The surface this nanobody covers is a mostly helical patch on a response regulator receiver protein from Acidocella, where leucines and alanines lie among polar side chains and short loops.

Target sequence: MAESRPLVLVHSDEEPVGQALRFALALEGVEVGLCASGSALLARRDLSLAVCLVLRHAPPQLDGCALAALVRQAGVAARVLLLAPSLSPQMQAQARAAGVWLVLETPVQGDVLVETIVACVPGRRDYVESLKEQTG

Starting nanobody: QVQLQESGGGLVQAGGSLRLSCAASGSILSIATMGWYRQAPGKQRELVAAIFSNGLTNYANSVKGRFTISRDNAANTVYLQMNSLKPEDTAVYYCNVSLFDSRDNLYTYWGQGTQVTVSS

Structure prediction before any mutation:
């Protein structure tokens, strides 16, 4: 294993889903930081070390596209995965303009979310696929 | 409601320096970013520099090493020190501030813009 694990920051409110996700990703060798708010996410001192950010989009209260744009403005290289209640053409255009890597329509199955986050980690997909071939 | 007060623009010779400032006032809860964009005639508005609540800074490649962004947190003021100015830096410079309210809603405000003209 690498000496340090890739860091993924997840914009999630305080609920069992966030903790379950952290558990599942730890088994994949991924460290997860849970952030209860967009402001908490942007305030993290390790934000620039993250390789993937999982952001919520639930307008009007949570504008995940606007948050993604601020992350890009910060020069953070992390891939952005956006969780959205619908995939309208307008929302997808907004996400693309904000530099979002991939949008998933909520609700998302837990195994799909884990697999997508692992794929979001640069170079991680090949490693994970290699492990699956060996074990299975 | 947030008001932005920009200052510091003007005319300068190539190789010279200017310092822009932008003070945010009003109902300010949690500033996420403060920064500067610029727009030259016939061009799209582009990021020049930004400073984030966690201390990260980001600069356009064209200004790295010449421009420095800094922030006075107590005064909610952002500064852009522009050194070694070139004619291609000529543009209207816009202050940009994004903030969160107590419900984590994100709002973005723009200044009116200040002209920077660099003559050769």
């Amino acid at each position: 294993m690498a000496e340090s694990r890739p860091l993924v920051l997840v914009h999630s409110d305080e609920e069992p889903v966030g903790q379950a996700l952290r558990f599942a990703l730890a088994l994949e060798g991924v460290e997860v930081g849970l952030c209860a708010s967009g402001s908490a996410l942007l305030a993290r001192r390790d934000l620039s070390l993250a390789v993937c950010l999982v952001l919520r989009h639930a307008p009007p209260q949570l504008d995940g596209c606007a948050l993604a744009a601020l992350v890009r403005q910060a020069g953070v290289a992390a891939r952005v995965l956006l969780l959205a209640p619908s995939l309208s053409p307008q929302m997808q255009a907004q996400a693309r303009a904000a530099g979002v890597w991939l949008v998933l329509e909520t609700p998302v199955q837990g195994d799909v979310l884990v697999e997508t986050i692992v794929a979001c980690v640069p170079g991680r997909r090949d490693y994970v696929e290699s492990l699956k071939e060996q074990t299975g | 409601q947030v008001q932005l007060q920009e200052s510091g623009g003007g005319l300068v010779q190539a190789g010279g320096s200017l310092r822009l400032s932008c003070a945010a006032s009003g109902s300010i809860l949690s500033i996420a970013t403060m920064g500067w964009y610029r727009q030259a005639p016939g061009k799209q508005r582009e990021l020049v520099a930004a400073i984030f609540s966690n201390g990260l800074t980001n600069y356009a490649n064209s200004v790295k090493g010449r421009f420095t962004i800094s922030r006075d947190n107590a005064a909610n003021t952002v500064y852009l020190q522009m050194n070694s100015l070139k004619p291609e830096d000529t543009a209207v410079y816009y202050c940009n501030v994004s903030l969160f309210d107590s419900r984590d809603n994100l709002y973005t405000y723009w200044g009116q813009g200040t002209q920077v003209t660099v003559s050769s």

Numbering runs sequentially along each chain, not by an antibody scheme. The structures are computed rather than measured, as is every judgment of whether a mutation helps, hurts or preserves binding. Each variant is built on the reference, meaning the best design so far, and compared with it.

## Variant 1: N54D

The N54D variant's predicted grip on the target is far looser than before. In the reference, CDR2's Asn54 hydrogen-bonds to the backbone of target Leu42 and Arg44 and rests against Ala43. The variant cannot be placed reliably. Aspartate is nearly the same size but lacks the amide donor, so it plausibly puts a negative charge beside backbone carbonyls. Asn54 stays.

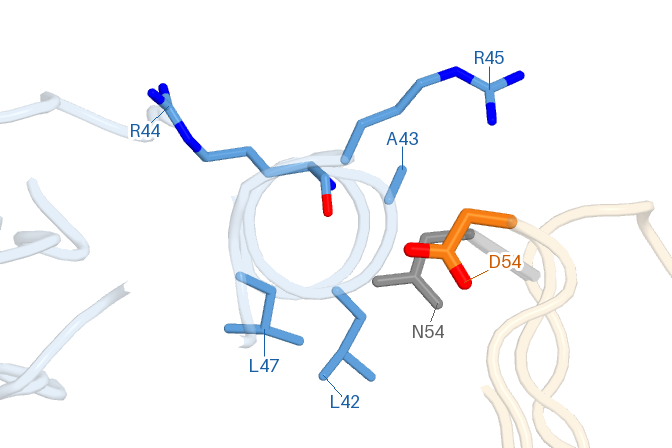
N54D laid onto the earlier pose near target Leu42, Ala43 and Arg44, with the old side chain gray, the new one orange and target residues blue. These views use one predicted model apiece and draw its polar contacts as dashes; the text follows the consensus of the predictions, so the two can differ.

## Variant 2: D104G

D104G is likely to be very detrimental to binding. Asp104 in CDR3 lies against target Ser37 and hydrogen-bonds to the backbone of Gly38 and Ser39, plus the Ser39 side chain. This looks like a carboxylate capping the free NH groups at the start of a helix. Glycine cannot do that, and no dependable pose emerges. The reference is unchanged.

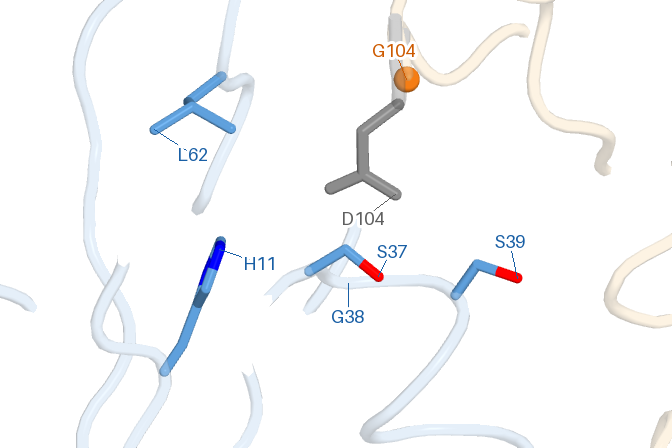
D104G beside target Ser37, Gly38 and Ser39.

## Variant 3: N105R

N105R is a probable improvement. CDR3's Asn105 only grazes target Pro60 and Gln61, whereas arginine settles against Gln61, perhaps helped by its reach. Framework Tyr37 also gains a hydrogen bond to target Gln73, so the benefit may not be wholly local. This becomes the reference.

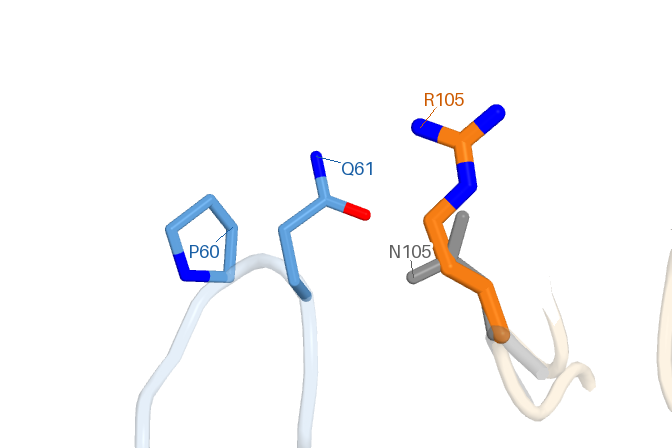
N105R next to target Pro60 and Gln61.

## Variant 4: N58G

For N58G, the computed call is much worse. Asn58 in CDR2 hydrogen-bonds to the backbone of target Gln73 and touches Ala74, at the end of a helix. With glycine, the docking is too uncertain to describe. Losing the amide probably removes an anchor, though added backbone flexibility could contribute. Asn58 is kept.

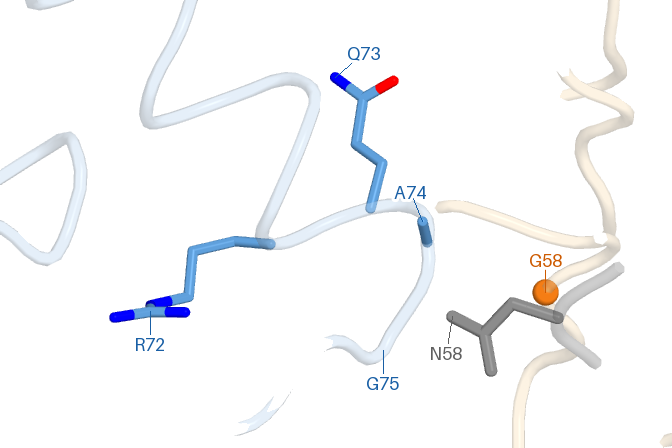
N58G near target Gln73, Ala74 and Gly75.

## Variant 5: F100S

F100S leaves the modelled grip much weaker. CDR3's Phe100 covers target Gly38, Ser39 and Leu42, and the serine variant finds no convincing placement. Glycine leaves a helix surface open for a flat ring to lie on, and a small hydroxyl presumably cannot replace that cover. Phe100 remains.

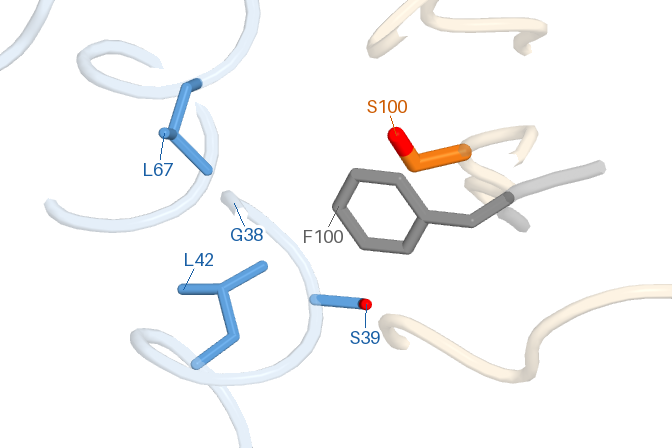
F100S laid onto the earlier pose, by target Gly38, Ser39 and Leu42.

## Variant 6: T33Q

T33Q is expected to benefit binding. Thr33 in CDR1 just brushes target Leu70 and Gln73, while glutamine makes real contact with Leu70. Its longer arm seems to bridge a gap, and the gain comes even though binder Asn58 loses touch with target Ala74. Gln33 joins Arg105 in the reference.

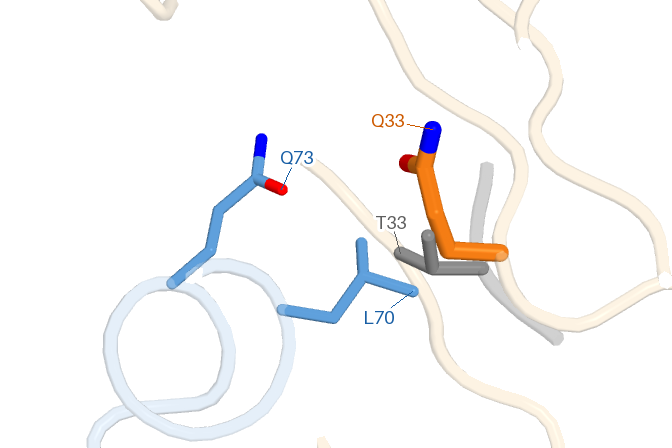
T33Q facing target Leu70 and Gln73.

## Variant 7: R105Q

R105Q is probably a wash. The binder trades arginine's contact with target Gln61 for a hydrogen bond to the Pro60 backbone, and its Asp104 picks up contact with target Gly38. The positive charge therefore appears dispensable. Arg105 stays for now.

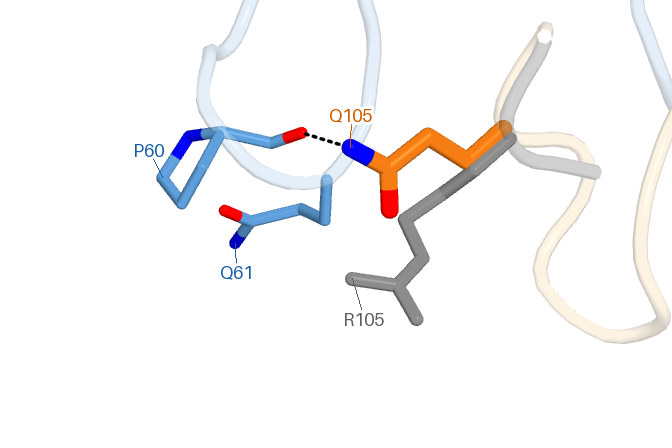
R105Q alongside target Pro60 and Gln61.

## Variant 8: R105T

R105T comes out better in the prediction. Threonine keeps the contact with target Gln61 and adds a hydrogen bond to its backbone, while the backbone of binder Arg103 also bonds to Gln61. Length is evidently not required. A compact polar residue may let CDR3 fit this target loop more closely. Thr105 goes into the reference.

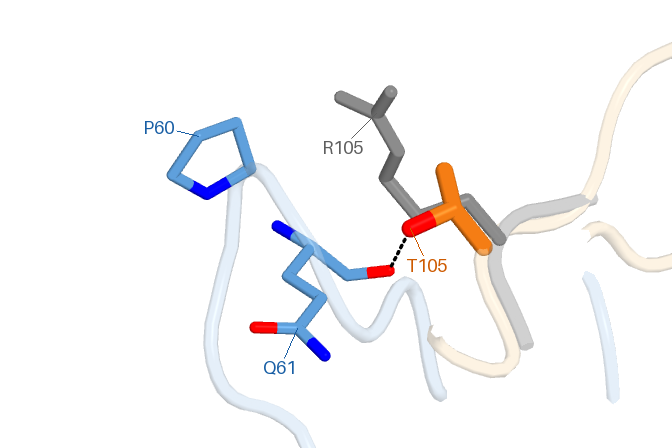
R105T with target Pro60 and Gln61.

## Variant 9: T57I

With T57I, the predicted grip is no tighter or looser. CDR2's Thr57 hardly reaches target Ala74, and isoleucine makes no lasting contact, so the extra hydrophobic surface seems to go unused. Binder Asn58 loses its packing against target Gln73 at no clear cost. Thr57 is retained.

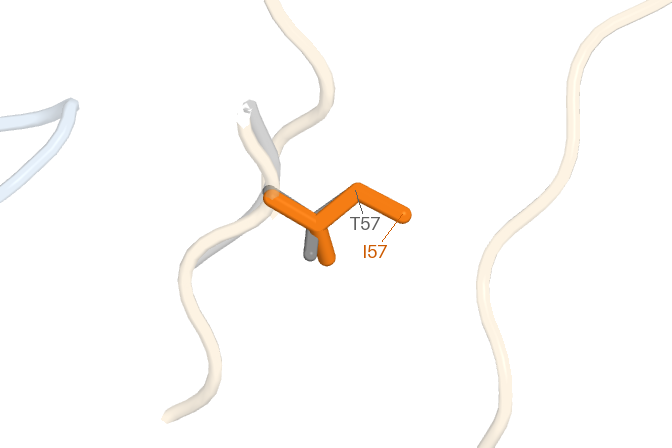
T57I, with no target residue close enough to be drawn.

## Variant 10: F52L

F52L is likely neutral for binding. Phe52 in CDR2 lies across target Leu70, Gln73 and Ala74, while leucine touches Leu42 and Ala74. Binder Gln33 gains a hydrogen bond to the target Leu70 backbone, and Asn58 gains contact with target Ala74 and Gly75. In exchange, binder Ser30 loses its bond to target Ser39, and Asp104 its contact with target Leu62. These shifts appear to cancel, and the reference stands.

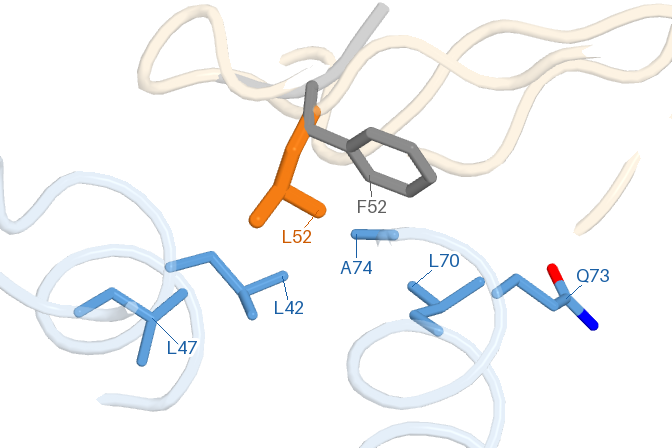
F52L among target Leu42, Leu70, Gln73 and Ala74.

## Variant 11: F52E

F52E is a probable impairment. Of the ring's target partners, glutamate keeps only Ala74. Binder Gln33 and Asn58 make the same gains as with leucine, but Gln33 stops packing against target Leu70, and binder Ser30 and Ser53 lose hydrogen bonds to target Ser39 and the Leu42 backbone. A carboxylate is plausibly costly in this largely nonpolar spot. Phe52 stays.

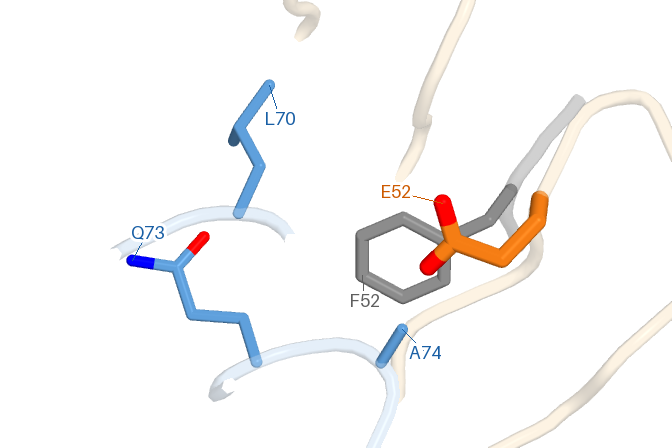
F52E near target Leu70, Gln73 and Ala74.

## Variant 12: D104N

The computed verdict on D104N is worse. Aspartate sits against target Ser37 and Leu62 and bonds to the Gly38 and Ser39 backbone, whereas asparagine merely skims Ser37, Ser39 and Gln61. Binder Thr105 also loses its bond to target Gln61, and Asn58 its packing on target Gln73. The drop is milder than with glycine, but similar shape apparently cannot replace the charged cap. Asp104 is kept.

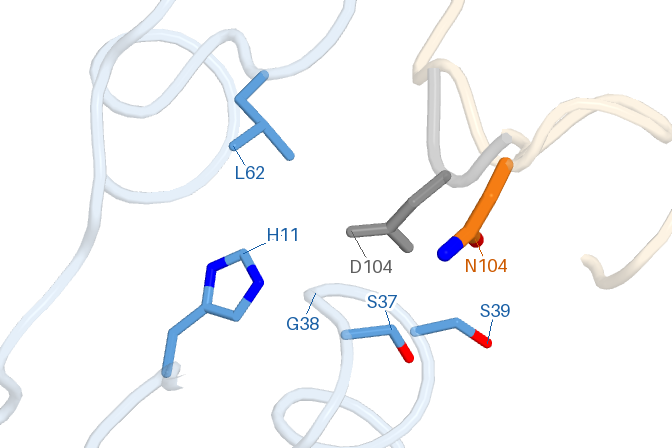
D104N by target Ser37, Gly38, Ser39 and Leu62.

## Variant 13: A50G

A50G leaves the expected grip about where it was. CDR2's Ala50 touches target Gln73 in the starting design, but has no consistent contact in the current reference, and neither does glycine. The methyl group seems to matter little. The mutation is not adopted.

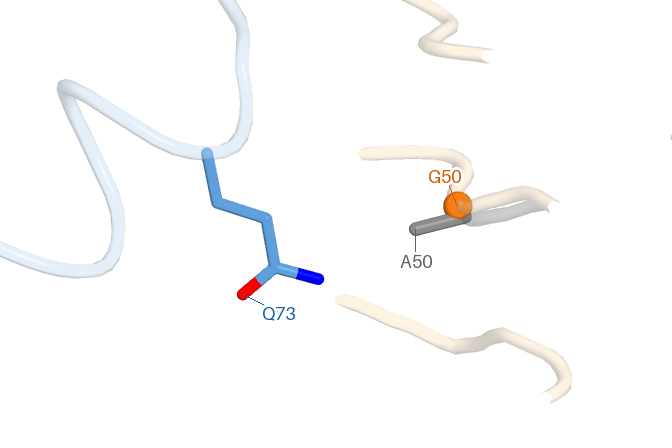
A50G near target Gln73.

## Variant 14: Q33S

Q33S is likely detrimental to binding. Binder Gln33 leans on target Leu70, which serine scarcely reaches. Together with the earlier threonine, this suggests that short side chains leave a gap here. Gln33 remains.

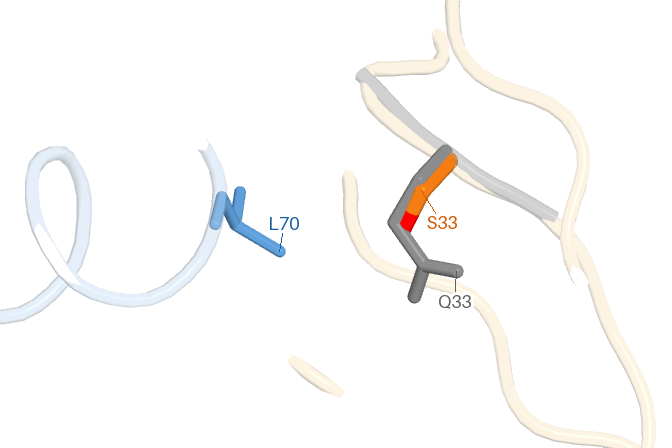
Q33S opposite target Leu70.

## Variant 15: F52G

F52G is predicted to make no real difference. The ring's contacts with target Leu70, Gln73 and Ala74 disappear, as do the hydrogen bonds from binder Ser30 and Ser53. Binder Gln33 may compensate: it gives up packing against target Leu70 but bonds to its backbone, and both touches and bonds to Gln73. Since glycine and leucine are tolerated, glutamate's penalty probably reflects its charge more than the missing ring. The reference keeps Phe52.

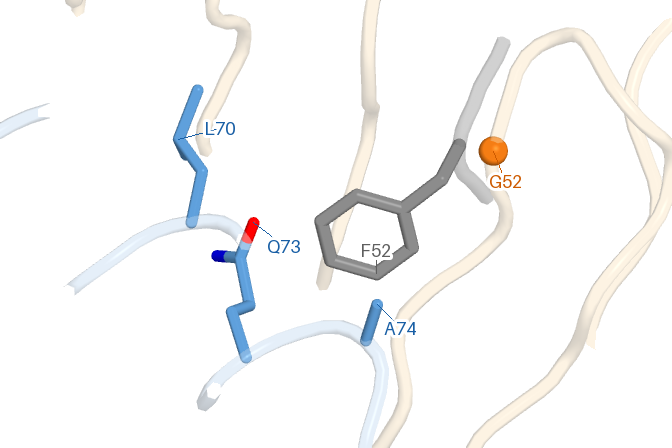
F52G beside target Leu70, Gln73 and Ala74.

## What the target wants

The best design is variant 8, which is T33Q+N105T relative to the start. It is predicted to bind far better than the starting nanobody, with a confidently modelled interface.

Final sequence: QVQLQESGGGLVQAGGSLRLSCAASGSILSIAQMGWYRQAPGKQRELVAAIFSNGLTNYANSVKGRFTISRDNAANTVYLQMNSLKPEDTAVYYCNVSLFDSRDTLYTYWGQGTQVTVSS

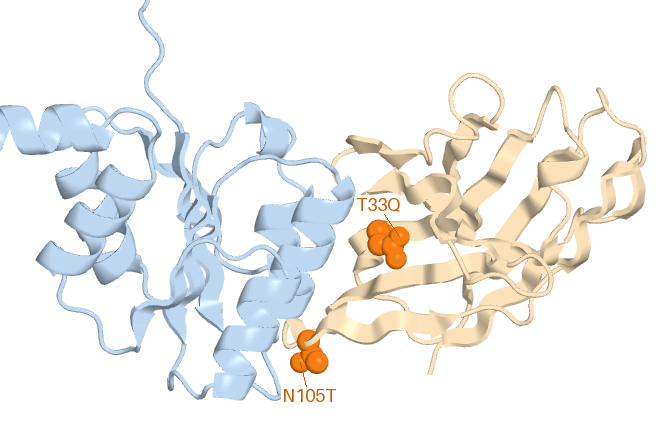
The final complex, with the target pale blue, the binder pale orange and the side chains that differ from the start as orange spheres.

The predictions favor a binder that satisfies the target's exposed backbone: a carboxylate at binder position 104 for target Gly38 and Ser39, and neutral amides at 54 and 58 for target Arg44 and Gln73. They also favor a large nonpolar side chain at 100 over the target's Gly38 helix, one long enough at 33 to reach target Leu70, and a compact polar one at 105 against target Gln61.

Binder positions 50 and 57 tolerate the swaps tried, and 52 is forgiving despite its many contacts. The changes the predictions disfavor are negative charge at 52 or 54, loss of the charge at 104, and shrinking the side chains at 33, 58 or 100.